Client: The target is a DUF3783 domain-containing protein from a Christensenellaceae bacterium: MQAKLLCYNLTGDRARFVNALCAEMNIDMQMVDKSEYSKPLSELLGFDTQADIKYTGEGLTDEMLVLCFFTQDMLKNFLTAFRQNGVKPVALKAMLTEHNFEWSSLELYKDLKQEHEYFSKNKQGNA

The starting design is a 63-residue minibinder: QIKEEDFIEFLEAVKKKLKELEEKLGLTLIGKMSVYEKGDNTYLVFLFKDKEGNEVYVKIRIN

The predicted pose of the binder on its target:
Amino acid sequence: MQAKLLCYNLTGDRARFVNALCAEMNIDMQMVDKSEYSKPLSELLGFDTQADIKYTGEGLTDEMLVLCFFTQDMLKNFLTAFRQNGVKPVALKAMLTEHNFEWSSLELYKDLKQEHEYFSKNKQGNA
Amino acid sequence: QIKEEDFIEFLEAVKKKLKELEEKLGLTLIGKMSVYEKGDNTYLVFLFKDKEGNEVYVKIRIN
Repeated sequence: MQAKLLCYNLTGDRARFVNALCAEMNIDMQMVDKSEYSKPLSELLGFDTQADIKYTGEGLTDEMLVLCFFTQDMLKNFLTAFRQNGVKPVALKAMLTEHNFEWSSLELYKDLKQEHEYFSKNKQGNA
Repeated sequence: QIKEEDFIEFLEAVKKKLKELEEKLGLTLIGKMSVYEKGDNTYLVFLFKDKEGNEVYVKIRIN
């Protein structure tokens, strides 16, 4: 199977870098249009889904990546490429899973945004 | 291309860890897996609910 990367709000040099990296790693890069933000992730990937999720909250305005069908080595290599090339990482990232497979991009973004704020406020967690 | 064995191995390792957390600590998985980076460290982050309904984040470092 081929890995896929759903991309949100990437522009300019960052979009070019990610596009080149995906081509090198044989990852199918897909830019998600605003008109599709309320659709289930499964539908964006071309699966026939019966989920009827209508989340119409705040827009999705930050960069976000959804990593689909990545192996551990691919995940490590993908993330390392940003550091090795001096490219600022994309802060909001999630792996596609059975639990989020039918979530919309807006629902996932809200969860990632909340999580990111939680860890930013906890400067040094005791975990 | 992706070697199917390596993808399956990754999924199984993550699932095993999550199941251990649920069984041994009485946690219920409710969140989605995110990728969180801080410094040179990379984490998989999961959201659980404990027996009293409190939300608990768990980070698993993968590098």

Where do they meet?

Consultant: Every structure and outcome here is a model's prediction, plausible but unverified by measurement. The binder's second strand and the loop before it pair with the target's K93–M95 strand. On one side, the binder's first helix meets target F69–Q72, near a helix bearing L75, L79 and R83. On the other, its sheet covers a target helix carrying E115, Y118 and F119.

Client: Take K32E with E37K. Binder K32 rests against target H99, N100 and W103, while E37 lies along L79 and forms salt bridges with R83 and K93. Does this variant gain or lose affinity against the starting design, our running best?

Consultant: It loses a great deal of predicted affinity, and the model cannot place it reliably. A lysine at 37 would face two positive target residues, a likely penalty, though either reversal could contribute.

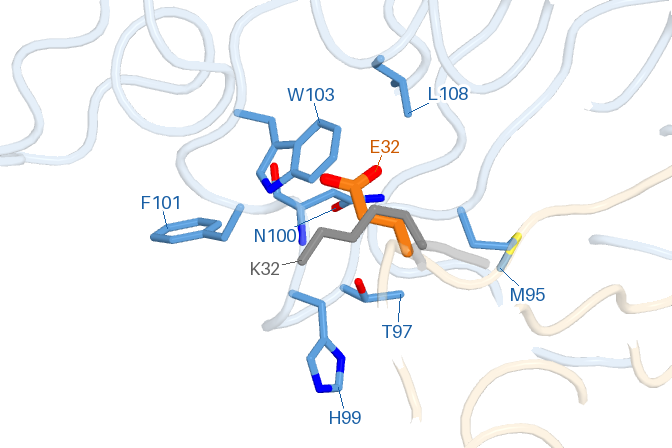
K32E laid onto the earlier pose near target H99, N100 and W103, with the old side chain gray, the new one orange and target residues blue. These views use one predicted model apiece and draw its polar contacts as dashes; some don't hold up in repeat predictions, and the text doesn't count them.

Client: Rank F10K with V35Y against the running best. F10 contacts target T71 and Q72. V35 sits against L75, K93 and M95, hydrogen-bonding to K93 backbone to backbone.

Consultant: The running best is predicted to bind far more strongly, and the variant has no dependable placement. Tyrosine may crowd the valine's space, while lysine replaces an aromatic surface with a charge.

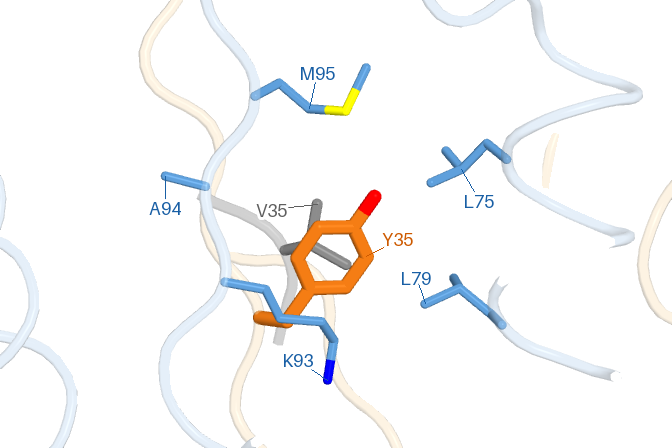
V35Y beside target L75, L79, K93 and M95.

Client: S34 hydrogen-bonds to target E115, and loop residue D40 grazes R83. If I drop S34V with D40E, do I miss a better binder?

Consultant: No, predicted binding declines, and the docking becomes uncertain. Valine has no hydroxyl to offer E115, which may matter more than lengthening a peripheral acid.

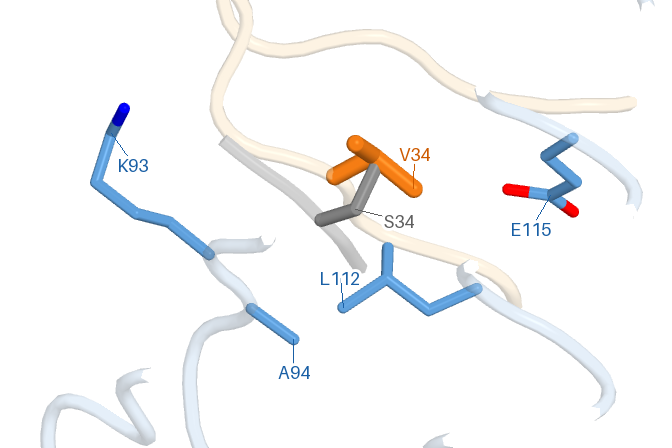
S34V near target K93, A94, L112 and E115.

Client: K15, on the helix, forms a salt bridge with target E98, and V35 lies against L75 and M95. Is K15H with V35Q a stronger binder?

Consultant: No, it is predicted to be much weaker, with no trustworthy pose. Glutamine would bring a polar amide into a greasy spot, and mostly neutral histidine is a poor partner for E98.

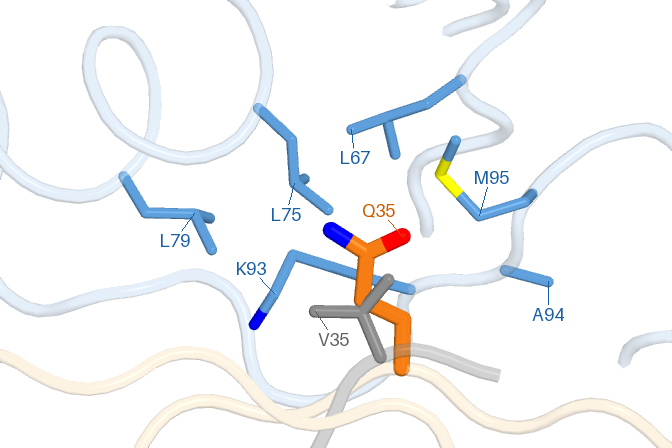
V35Q laid onto the earlier pose near target L75, K93 and M95.

Client: I2 touches target A3 and M74, and T42, on the third strand, touches L79. True or false: I2L with T42I binds less tightly than the running best.

Consultant: False; it is predicted to bind more tightly and becomes the running best. L2 has no lasting contact, but I42 reaches target K76 as well as L79, suggesting that a larger hydrophobic group suits that helix. Binder N63 also meets K76, and K32 gains a salt bridge to D111 while K15 loses its own.

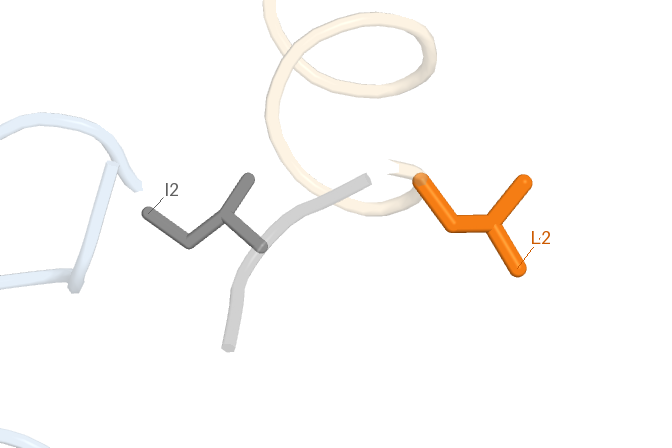
I2L with the old binder laid onto the new pose, and no target residue close enough to draw.

Client: E4 has no consistent partner, and K59, on the fourth strand, leans on target F119. Tell me plainly whether E4L with K59E helps or harms.

Consultant: It harms predicted binding. L4 only brushes target M1, E59 still leans on F119, and binder K15 regains its bridge to E98. These contacts don't explain the decline.

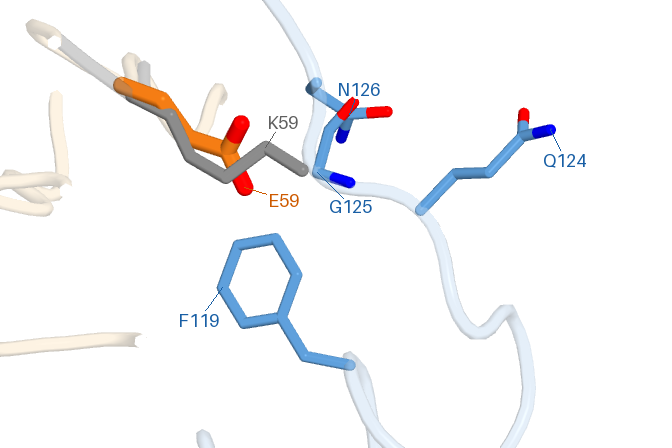
K59E near target F119 and Q124–N126.

Client: Now pair K59E, beside target F119, with E55K, where the glutamate has no regular contact. Is affinity gained or lost?

Consultant: Predicted affinity falls sharply. K55 stays clear of the target, while E59 keeps F119 and adds a salt bridge to K123. The cause is unclear, but an extra salt bridge evidently guarantees nothing.

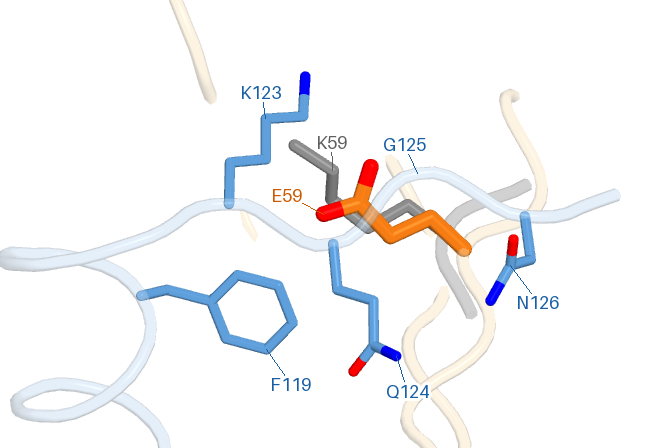
K59E near target F119 and K123.

Client: F10 meets target T71 and Q72, and Y57 spreads across E115, Y118 and F119. Which ranks higher, F10Q with Y57I or the running best?

Consultant: The running best is the stronger in the model. The variant shifts position: Q10 hydrogen-bonds to the backbone of target F69 and L96, I57 keeps only Y118, and binder E4 approaches the like-charged E98. Losing two broad rings probably costs more than the new bonds return.

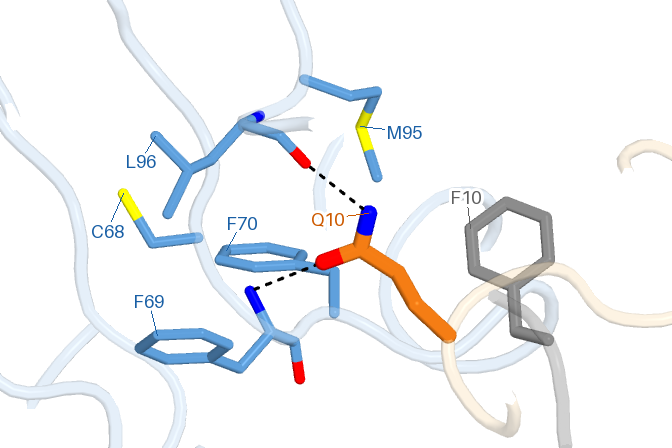
F10Q near target F69, M95 and L96, with the old binder laid onto the new pose.

Client: I30, on the first strand, skims target H99, and S34 bonds to E115. Would skipping I30M with S34E mean missing a better binder?

Consultant: No, expected binding drops steeply and no convincing pose emerges. E34 would put an acid beside target E115. Both replacements of S34 remove its small hydrogen-bond donor, though neither comes alone.

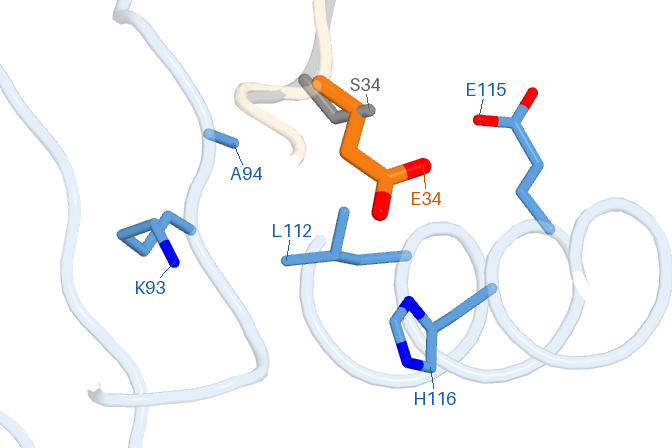
S34E near target K93, L112, E115 and H116.

Client: In the running best, neither Y36 nor K38, both on the second strand, keeps a contact. Is Y36R with K38E stronger?

Consultant: Yes, it is predicted to be stronger, and both edits carry forward. R36 lies against target F119, while E38 has no steady partner. Arginine's flat, positive tip suits aromatic rings, which may explain the gain, although E38 could help indirectly.

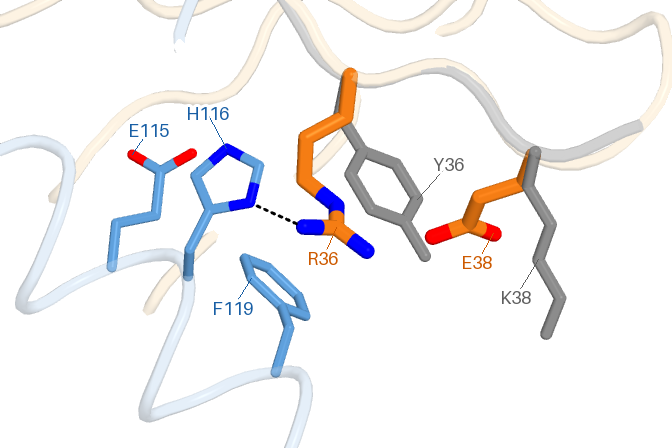
Y36R and K38E with target E115, H116 and F119.

Client: K3 just reaches target T71, and V45, on the third strand, presses against E115 and F119. True or false: K3R with V45E binds less tightly.

Consultant: True, far less tightly by prediction, and the model settles on no pose. K3R conserves charge, so the likelier cause is an acid wedged between the target's glutamate and a hydrophobic ring.

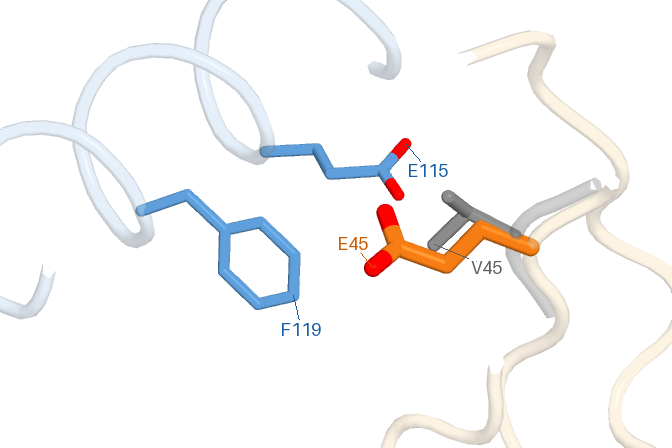
V45E beside target E115 and F119.

Client: K15 now only grazes target E98, while Y57 covers E115, Y118 and F119. Does K15N with Y57I help or harm?

Consultant: It harms predicted binding considerably. N15 has no stable contact, and I57 keeps the two rings but loses E115. Both Y57I variants cover less of this helix, hinting that tyrosine's breadth matters.

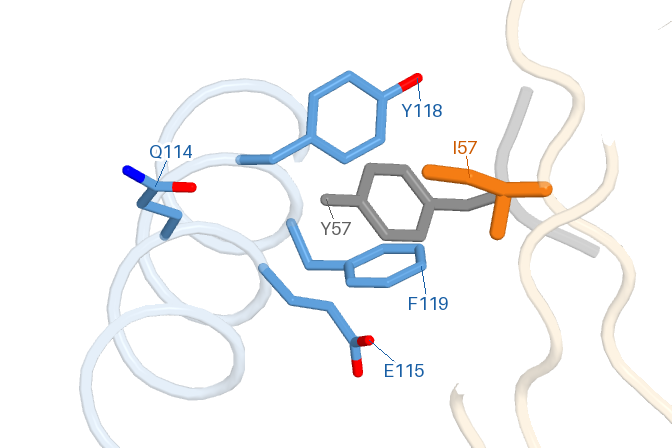
Y57I near target E115, Y118 and F119.

Client: E37 lies along target L79 and K93, forming a salt bridge with the latter, and I42 contacts K76 and L79. What do E37D and I42A together do to affinity?

Consultant: The variant loses predicted affinity. D37 keeps the bridge and touches target P89 but leaves L79, which A42 scarcely reaches. Binder I62 and N63 also lose links to Q72 and K76. The shorter side chains probably leave that helix poorly covered.

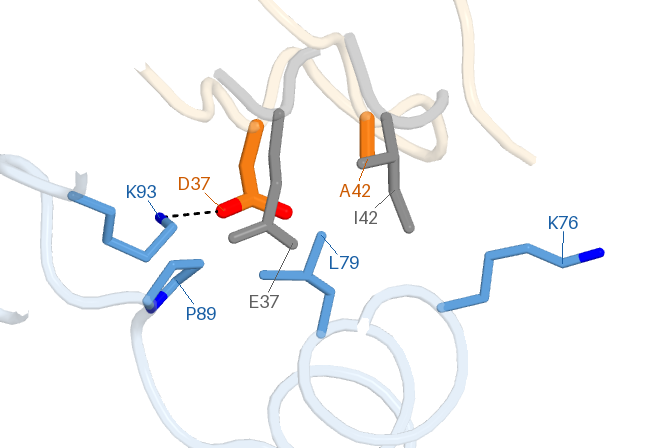
E37D and I42A with target K76, L79, P89 and K93.

Client: On the helix, D6 touches target T71, and F7 touches M1 and F69. Rank D6E with F7Y against the running best.

Consultant: The variant appears stronger in the model and becomes the running best. E6 keeps T71, and Y7 adds F70 to M1 and F69. The ring may sit better on this aromatic loop, and glutamate favors helices more than aspartate does; their shares can't be separated.

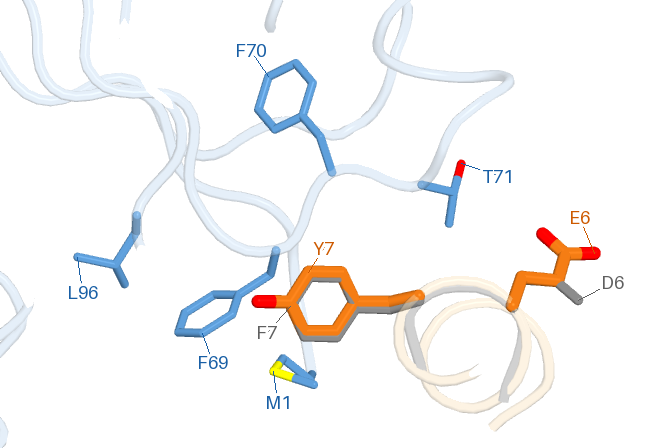
F7Y and D6E beside target M1, F69, F70 and T71.

Client: L44, on the third strand, lightly touches target L75 and M95, and Y57 spans E115, Y118 and F119. I'm tempted to drop L44Y with Y57K. Would I miss a better binder?

Consultant: No, computed binding declines. Y44 contacts target L75 and hydrogen-bonds to Q72, and K57 keeps all three partners. However, binder I62 loses Q72 and L75, bonding to K76 instead, and E6 leaves T71. Y44 may displace the binder's tail, and lysine may replace a ring poorly.

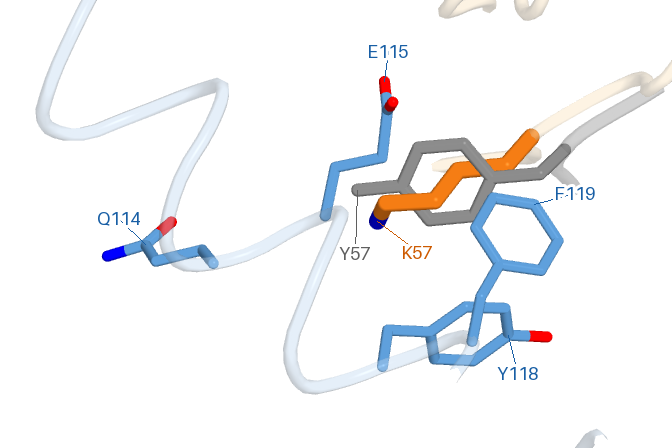
Y57K beside target E115, Y118 and F119.

Client: F10 rests on target T71 and Q72, and E55 has no steady contact. Is F10Y with E55I stronger than the running best?

Consultant: No, it is predicted to be far weaker. Y10 keeps only Q72, I55 gains no partner, and binder N63 leaves target K76. The hydroxyl may fit badly, but such small contact changes hardly explain so large a loss.

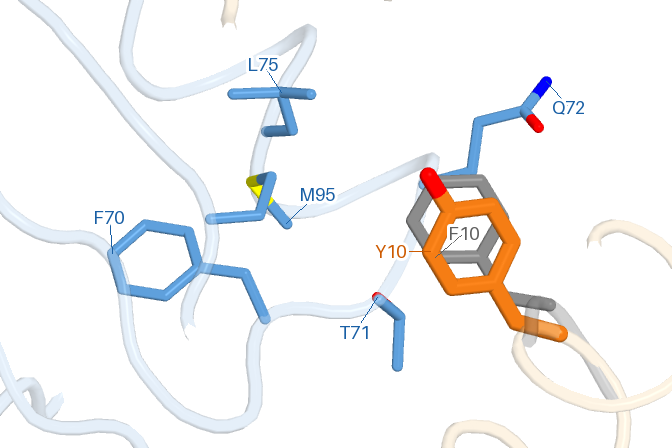
F10Y near target T71, Q72, L75 and M95.

Client: V35 nestles against target L75, K93 and M95, and K59 against F119. True or false: V35E with K59R binds less tightly.

Consultant: True, predicted binding is much weaker. R59 keeps F119. E35 retains the backbone bond, adds a salt bridge to K93 and touches L79, but gives up L75 and M95. Like the tyrosine and glutamine variants, this suggests the spot needs a compact hydrophobic residue.

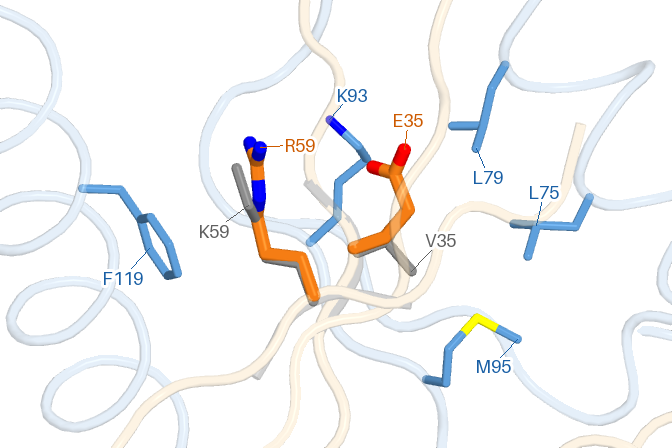
V35E and K59R with target L75, L79, K93, M95 and F119.

Client: K32 now forms salt bridges with target D111 and E115, and K59 leans on F119. Plainly, does K32R with K59F help or harm?

Consultant: It harms predicted binding badly. R32 turns to target N100 and W103, losing both bridges. F59 stays on F119, but binder V45 loses E115 and F119. Perhaps the bulkier residues unsettle the sheet's fit on that helix.

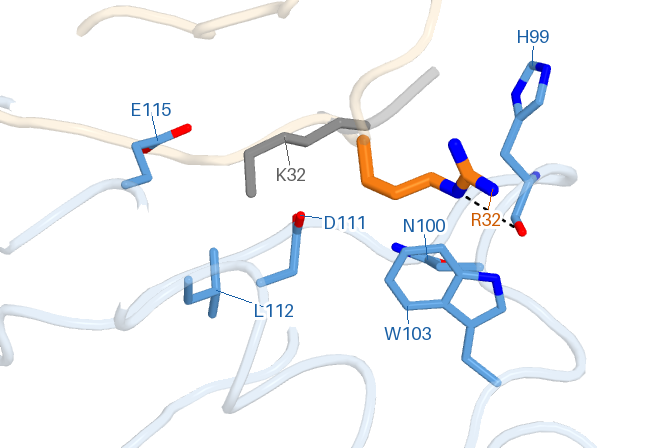
K32R with target N100, W103, D111 and E115.

Client: Consider K32L with M33F. K32 has those two salt bridges, while M33 contacts target M95 and T97 and shares a backbone hydrogen bond with M95. Is affinity gained or lost?

Consultant: Neither; predicted affinity is about the same, so the running best stays. L32 lies against target D111, L112 and E115, and F33 keeps the backbone bond while touching T97 and H99. New packing may offset the lost bridges, so a charge at 32 seems dispensable in this pairing.

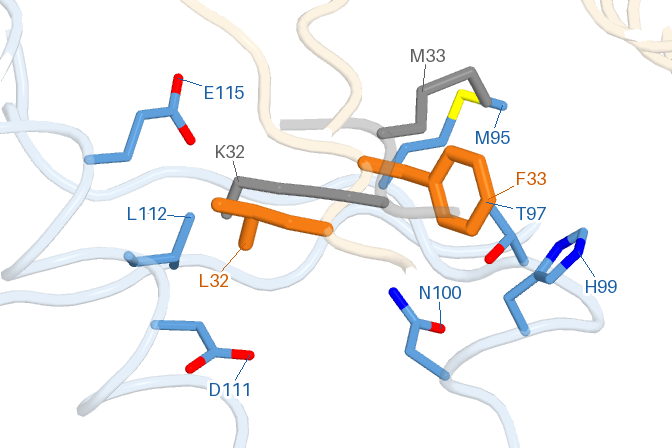
K32L and M33F with target M95, T97, H99, D111, L112 and E115.

Client: Which design is best overall?

Consultant: The one carrying I2L, D6E, F7Y, Y36R, K38E and T42I. It is predicted to bind far better than the start, with a confidently modelled interface: QLKEEEYIEFLEAVKKKLKELEEKLGLTLIGKMSVREEGDNIYLVFLFKDKEGNEVYVKIRIN

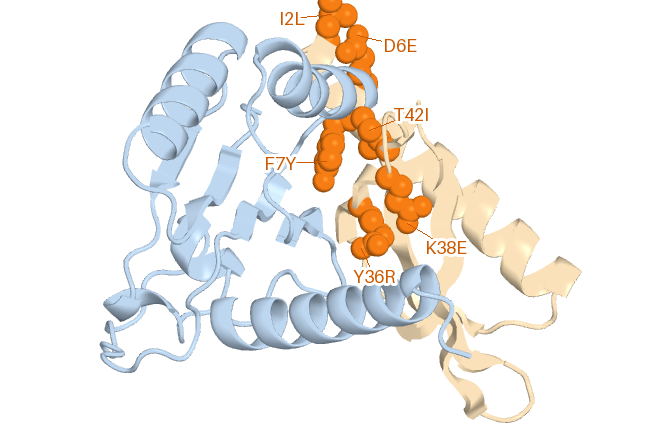
The final complex, target pale blue and binder pale orange, with side chains that differ from the start as orange spheres.

Client: So what does this target want from a binder?

Consultant: Since the edits come in pairs, individual preferences are inferences. The predictions favor backbone pairing of binder 33 and 35 with target M95 and K93, a compact hydrophobic valine at 35, and a small hydrogen-bond donor at 34 for E115. They favor glutamate at 37 for K93 and isoleucine at 42 for K76 and L79.

Against the target's E115–F119 stretch, they favor arginine at 36, valine at 45, tyrosine at 57 and lysine at 59. Lysine at 32 pairs with D111 and E115, though leucine is tolerated alongside F33. On the binder's helix, tyrosine at 7 and phenylalanine at 10 suit the target's F69–Q72 stretch.

They disfavor acids at 34 or 45, a positive charge at 37, bulky or polar residues at 35, shortening 37 and 42, and trading close hydrophobic packing for an extra salt bridge.